How can a small protein grip a patch of strands and loops where greasy side chains lie among charged ones? It has to shelter nonpolar surface from water while leaving charged groups either wet or paired. Here the target is a glyoxalase/bleomycin resistance/dioxygenase family protein from Actinomycetes, and the binder has 70 residues. Every structure and binding effect below is a computed prediction, not a measurement.

Target sequence: MSTTFIGITYDARDAERVARFWGAVLGRRVADGASTEHATVLAADPDGGGPRISFHQVPESKTVKNRLHIDLMSTDPARELERILGLGATIVAEQSVGDLRWTTLADPEGNEFDLIAGLA

Starting binder: SDLYIMSRSFFYRLFRILLARVGDRASYTEEERGGDVYIYLFYIKNSGRETKLTILIDRNRDRDRDRDRQ

The predicted pose of the binder on its target:
């Protein structure tokens, strides 16, 4: 098989801003040469610990719910929520059913993602 | 022992999140009683303890919203 999954690309109004958000959230480097027009959050070296995430400038703002979103899990979700909000995320919803907890957030471009409370 | 009320679409999102957390240690069954649909959700925490949630499906909801919102 000659096809390889190498990453995901998002549309953005300001590619550099949202790439720096995700780089900080994931603890990954943003590639040199980031600009409003294009930016890439590099994959974790050297073991391929997850794909690169790229952003490409478009003139449109997001107006509807994303059909794809990132899921994050943390064993210290309260601390991580505080950190991620400080990086520029906003809360869309906080959910709890039984002992299951997760927060739906939006990144600086309005892309929804989940922070899921894991087990310690 | 709480009863949870939610749309079917919200239940599927919940179940996907549960599977991400506990993997194959989750399952559910459905039962229809008197025209209502009940889902019995079972999962095992990392501690080994079993948890059961009883869910009533609200057929009138067509969005992923909290069951208590008006």
């Amino acid at each position: 098989m000659s096809t390889t999954f190498i990453g995901i690309t998002y549309d953005a109004r300001d590619a550099e801003r949202v790439a720096r958000f995700w780089g900080a959230v994931l603890g990954r480097r943003v590639a040199d040469g980031a600009s409003t027009e294009h930016a890439t959050v590099l994959a974790a070296d050297p073991d391929g610990g997850g794909p690169r995430i790229s952003f490409h400038q478009v003139p449109e703002s997001k107006t509807v719910k994303n059909r794809l979103h990132i899921d994050l899990m943390s064993t210290d979700p309260a601390r991580e929520l505080e950190r991620i909000l400080g990086l520029g995320a906003t809360i869309v919803a906080e959910q709890s059913v039984g002992d299951l907890r997760w927060t739906t957030l939006a990144d600086p471009e309005g892309n929804e993602f989940d922070l899921i409370a894991g087990l310690a | 022992s709480d009863l949870y009320i939610m749309s079917r679409s919200f239940f599927y999102r919940l179940f996907r999140i549960l599977l991400a957390r506990v993997g194959d240690r989750a399952s559910y069954t459905e039962e229809e009683r008197g025209g209502d649909v009940y889902i019995y959700l079972f999962y095992i925490k990392n501690s080994g303890r079993e948890t059961k949630l009883t869910i009533l499906i609200d057929r009138n909801r067509d969005r992923d919203r909290d069951r208590d919102r008006q």

Each variant mutates the working design, meaning the best binder so far, and is compared with it.

## Variant 1: position 4

If Y4F were adopted, would it be worth keeping for binding?

Result: Not especially; predicted binding barely changes, and the mutation is dropped. Y4, on the binder's first strand, rests against target V97 and hydrogen-bonds to the backbone of target G98. Phenylalanine lacks the hydroxyl, but this variant cannot be placed reliably, so its contacts are unknown.

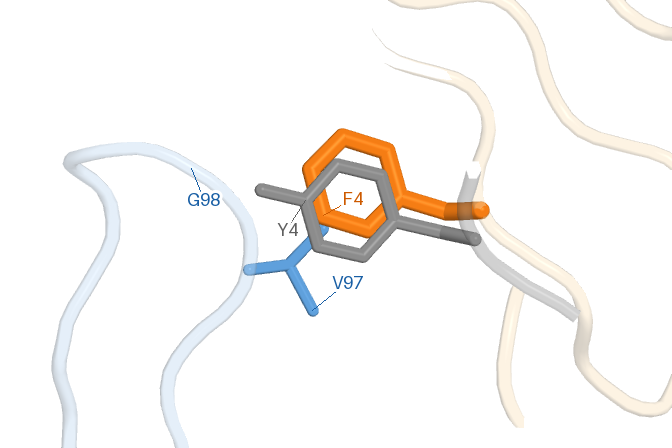
Y4F beside target V97 and G98, with the old side chain gray, the new one orange and target residues blue. Only one of the repeated predictions is pictured each time, with dashes for its possible hydrogen bonds; a bond that most other predictions lack is treated as absent in the text.

## Variant 2: positions 10, 21 and 43

True or false: F10M, R21H and Y43W together would boost affinity.

Result: False; predicted affinity stays level, and none is kept. In the binder's helix, F10 covers target Q95, V97 and W102, while R21 reaches target M73, L100 and L119. Y43, on the third strand, hydrogen-bonds to target D99. The new pose is uncertain, so the tie says little about any one replacement.

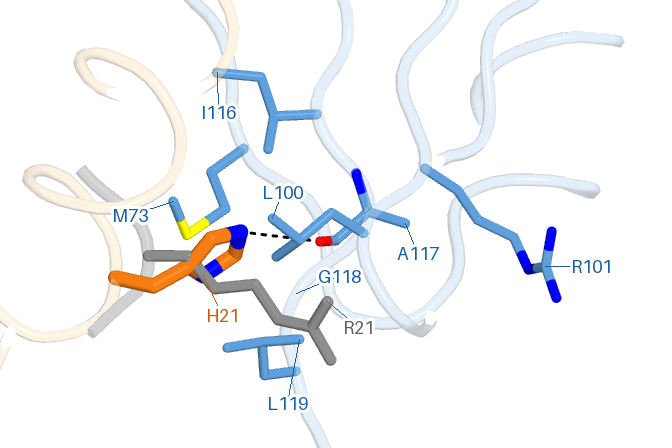
R21H near target M73, L100, I116 and L119.

## Variant 3: position 53

Good or bad for binding: L53Q?

Result: Bad, the prediction says, so L53 stays. This fourth-strand leucine only grazes target V97. Glutamine is more polar, but with so light a contact and no dependable pose, the decline is unexplained.

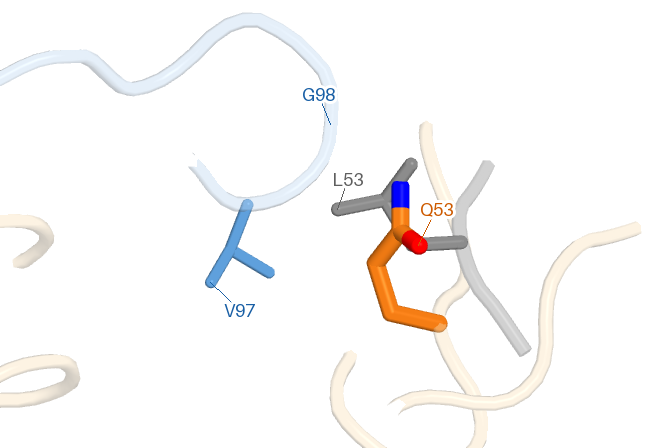
L53Q near target V97 and G98.

## Variant 4: positions 17 and 53

Where does I17T with L53R stand relative to the working design?

Result: Behind it in predicted binding, and both are discarded. The helix residue I17 lies against target W102 and I116, which the smaller, polar threonine may cover less well. Arginine also brings a charge to the strand near target V97. The pose is unreliable, and either mutation could be responsible.

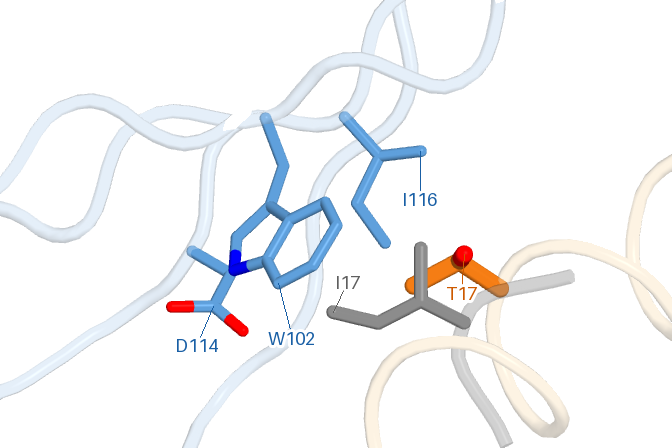
I17T near target W102, D114 and I116.

## Variant 5: positions 4 and 17

Would Y4F with I17R be worth keeping?

Result: No, predicted binding declines. Since Y4F alone is neutral, suspicion falls on I17R, which puts a long, charged side chain where isoleucine meets target W102 and I116. No trustworthy pose is available to confirm this.

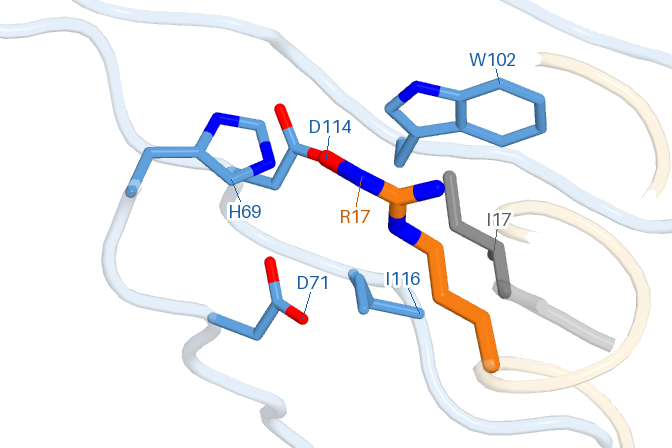
I17R near target D71, W102, D114 and I116.

## Variant 6: positions 4, 43 and 53

True or false: Y4G, Y43R and L53D would raise affinity.

Result: False; computed affinity holds level, and the starting design remains. G4 and D53 make no lasting contact, and the salt bridge from binder D64 to target K65 disappears. R43, however, forms a salt bridge with target D99 in place of tyrosine's hydrogen bond, perhaps offsetting the losses.

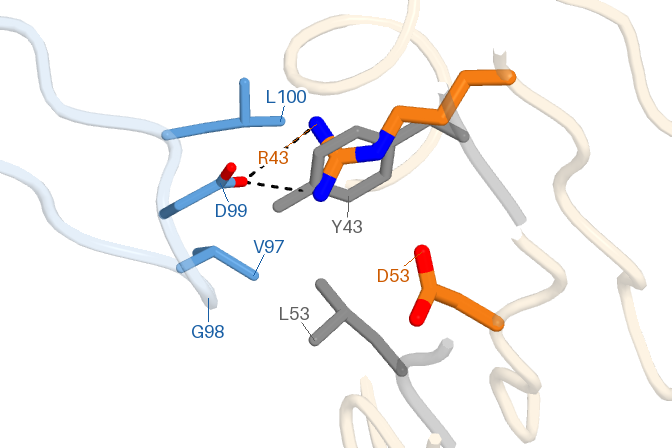
Y43R and L53D near target V97, G98, D99 and L100.

## Variant 7: position 21

Good or bad for binding: R21L?

Result: Good, by a large predicted margin, and this becomes the working design. Arginine lies among target M73, L100 and L119 and hydrogen-bonds to the backbone of target D99. Leucine gives up that bond and nestles against target I116 and L119. This greasy patch probably prefers a compact hydrocarbon to a charge. Elsewhere, binder R13 gains a salt bridge with target D114, and binder K45 meets target L119.

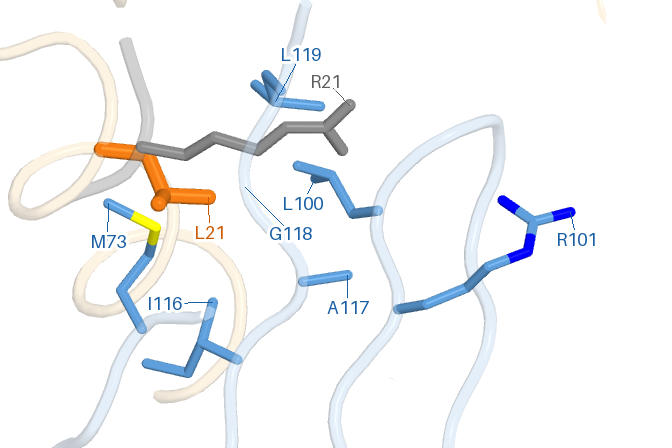
R21L near target M73, L100, I116 and L119.

## Variant 8: positions 42 and 46

Where does F42R with N46P stand against the working design?

Result: Ahead in predicted binding, and both are carried forward. Position 42, on the third strand, stays clear of the target either way. In the following loop, N46 only brushes target A120, whereas proline sits against target L119 and A120. Its rigid, nonpolar ring may explain the gain, though neither mutation is tested alone.

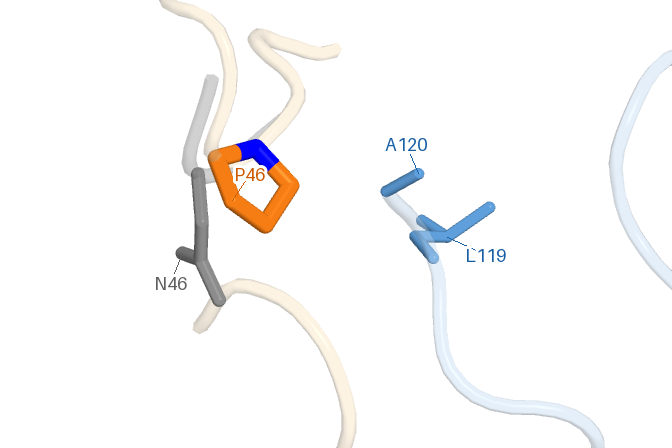
N46P beside target L119 and A120.

## Variant 9: position 14

If L14K were adopted, would it be worth keeping?

Result: No, predicted binding falls steeply. L14 points from the helix into the nonpolar cluster of target V97, L100 and W102. Lysine would probably bury a charge there, although the variant has no reliable pose to inspect.

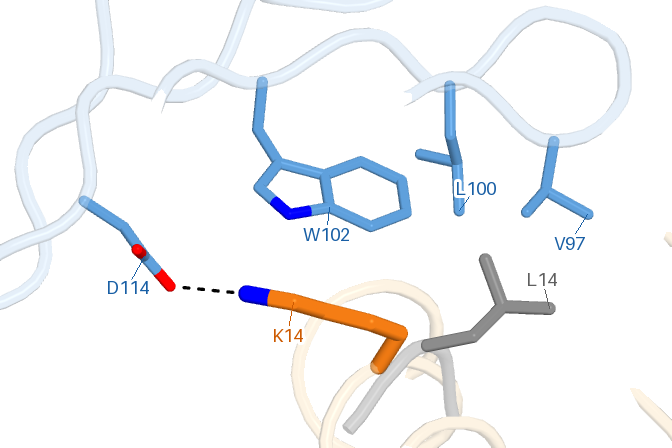
L14K near target V97, L100 and W102.

## Variant 10: positions 13 and 47

True or false: R13L with S47W would strengthen binding.

Result: False; predicted affinity drops sharply, and both are rejected. In this working design, the helix residue R13 skims target H69, W102, T104 and D114. Leucine leans on target W102, and the loop tryptophan adds contact with target L119 and A120, so extra nonpolar contact is not enough. Losing the positive charge near target D114 may be costly, but so may tryptophan's bulk.

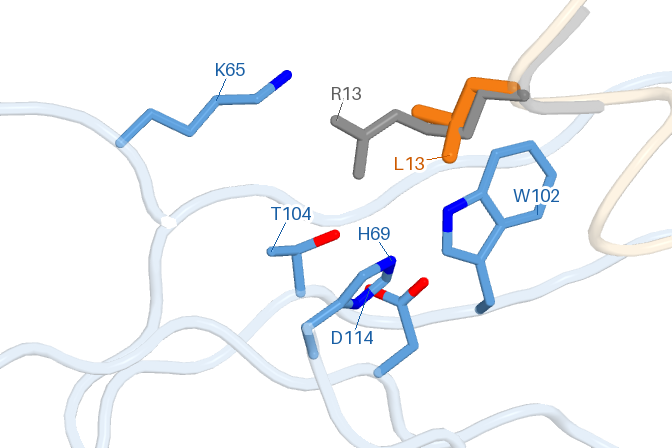
R13L near target H69, W102, T104 and D114.

## Variant 11: positions 14, 17 and 51

Good or bad for binding: L14A, I17H and T51R together?

Result: Good, as modelled, and all three join the working design. A14 still touches target V97 and W102 but leaves target L100. H17 keeps isoleucine's partners, extends to target D71 and L100, and hydrogen-bonds to target D114, its polar ring apparently suiting this border between greasy and acidic surface. On the fourth strand, R51 turns a faint contact with target D99 into a salt bridge. Binder Y4 loses its hold on target V97 and G98. The credit belongs to the set.

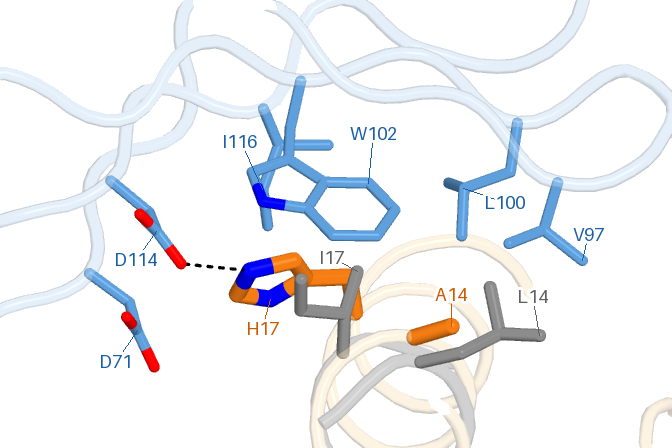
I17H and L14A near target D71, V97, L100, W102, D114 and I116.

## Variant 12: positions 10, 17 and 21

Where does the variant with F10Q, H17I and L21R stand?

Result: Far behind the working design in predicted binding, so it is set aside. Q10 loses phenylalanine's contacts with target Q95, V97 and W102. I17 cannot hydrogen-bond to target D114, and R21 returns a charge to the greasy patch while losing target I116 and G118. Each could contribute, and the last fits the earlier gain from R21L.

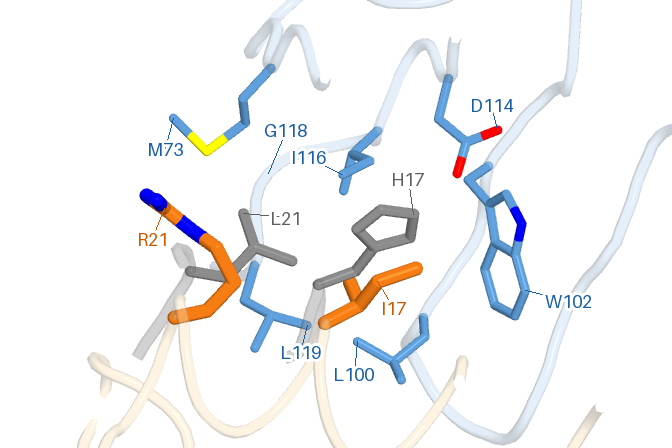
H17I and L21R near target M73, W102, D114, I116 and L119.

## Variant 13: position 14

Would A14M be worth keeping?

Result: No, predicted binding declines. Methionine regains contact with target L100, and binder Y4 recovers its hydrogen bond, but binder R13 slips off target W102. With H17 now next door, a larger side chain may keep the helix from settling as well.

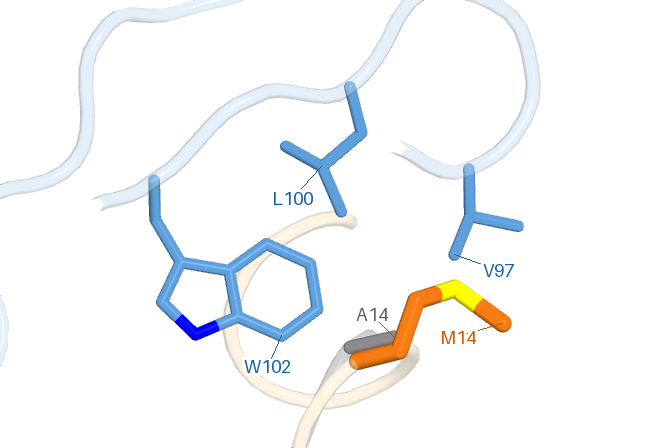
A14M near target V97, L100 and W102.

## Variant 14: positions 19, 52 and 67

True or false: L19R, K52L and R67K would boost affinity.

Result: True, predicted affinity goes up, and all three are kept. They lie in the helix, the fourth strand and a loop, respectively, and none holds contact with the target before or after. The interface does not explain this gain; an effect on the binder's own fold is possible.

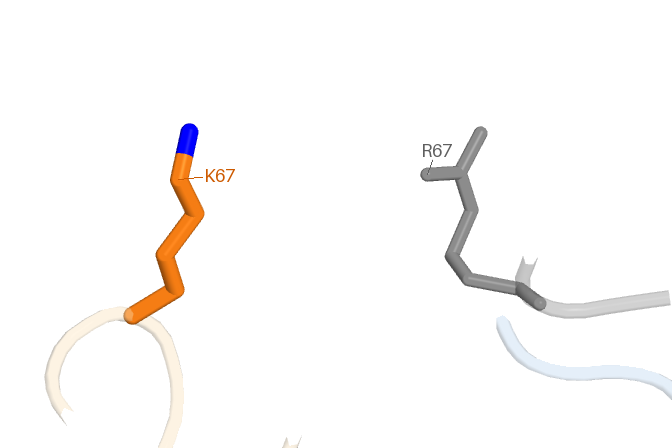
R67K, with the old binder laid onto the new pose and no target residue close enough to draw.

## Variant 15: positions 17 and 45

Good or bad for binding: H17R with K45L?

Result: Bad, by prediction, and neither is retained. R17 forms salt bridges with target D71 and D114, but binder R16 loses its own with target D71, so the arginines may compete. On the third strand, L45 touches target D99 and L119 but forfeits lysine's salt bridge with the former and its hydrogen bond to the backbone of target A120. Either change could outweigh the new pairings.

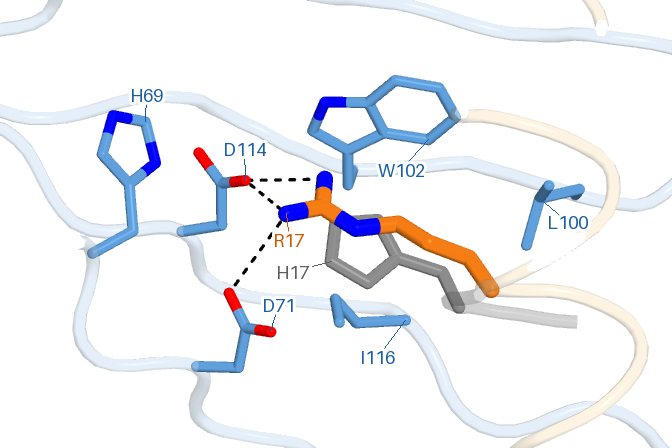
H17R near target D71, W102, D114 and I116.

## Variant 16: positions 13 and 70

Where does R13S with Q70R stand relative to the working design?

Result: Behind in predicted binding, so both are dropped. R13 now lies along target H69 and W102 and pairs with target D114, while serine reaches none of them. The binder's last residue makes no stable contact in either form, which makes R13S the likelier cause.

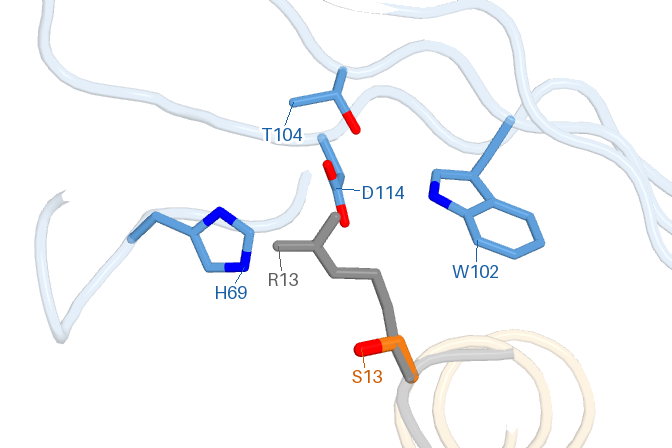
R13S near target H69, W102 and D114.

## Variant 17: position 4

If Y4T were adopted, would it be worth keeping?

Result: Not especially; predicted binding hardly moves, and Y4 stays. Threonine loses tyrosine's remaining contact with target G98, suggesting that this edge of the interface contributes little.

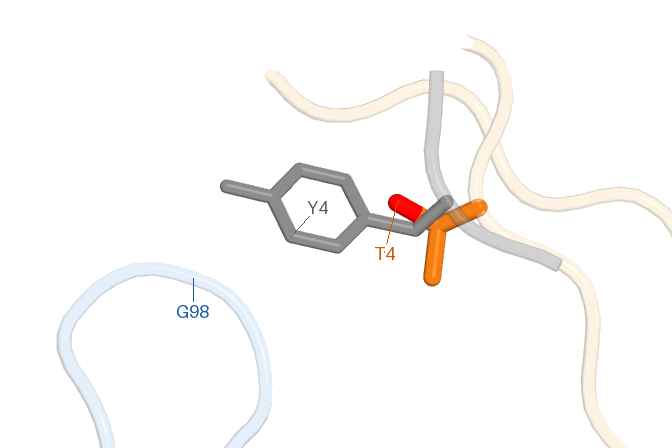
Y4T near target G98.

## What does this target want?

The best design is variant 14, which carries L14A, I17H, L19R, R21L, F42R, N46P, T51R, K52L and R67K. It is predicted to bind far better than the start, and its interface is modelled with confidence.

Final binder: SDLYIMSRSFFYRAFRHLRALVGDRASYTEEERGGDVYIYLRYIKPSGRERLLTILIDRNRDRDRDKDRQ

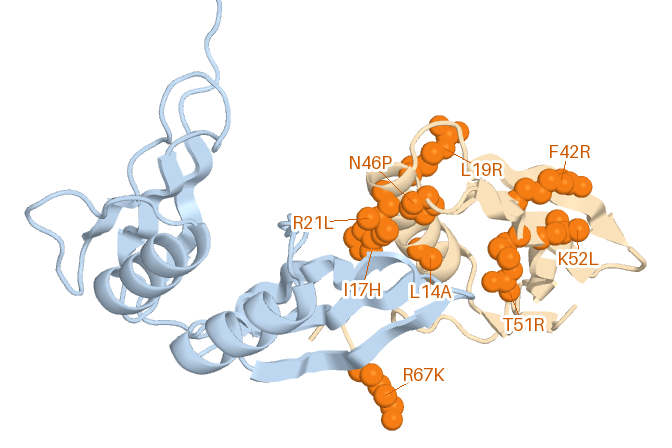
The final complex, with the target pale blue, the binder pale orange and side chains that differ from the start as orange spheres.

The predictions favor a helix with nonpolar side chains over the greasy surface: F10 against target V97 and W102, a small A14 beside it, and, most clearly, L21 against target M73 and I116. At position 17 they favor histidine, which can touch target W102 while hydrogen-bonding to target D114. Positive side chains meet the target's acids: binder R13 pairs with target D114, R16 with target D71, and K45 and R51 with target D99, which binder Y43 also hydrogen-bonds. Much of this support comes from grouped mutations or from contacts alone.

The predictions disfavor lysine at binder position 14, methionine there once H17 is present, arginine at 21 and glutamine at 53. Less certainly, they argue against arginine at 17 and against removing R13. Position 4 is tolerant, and an added contact does not by itself mean better predicted binding.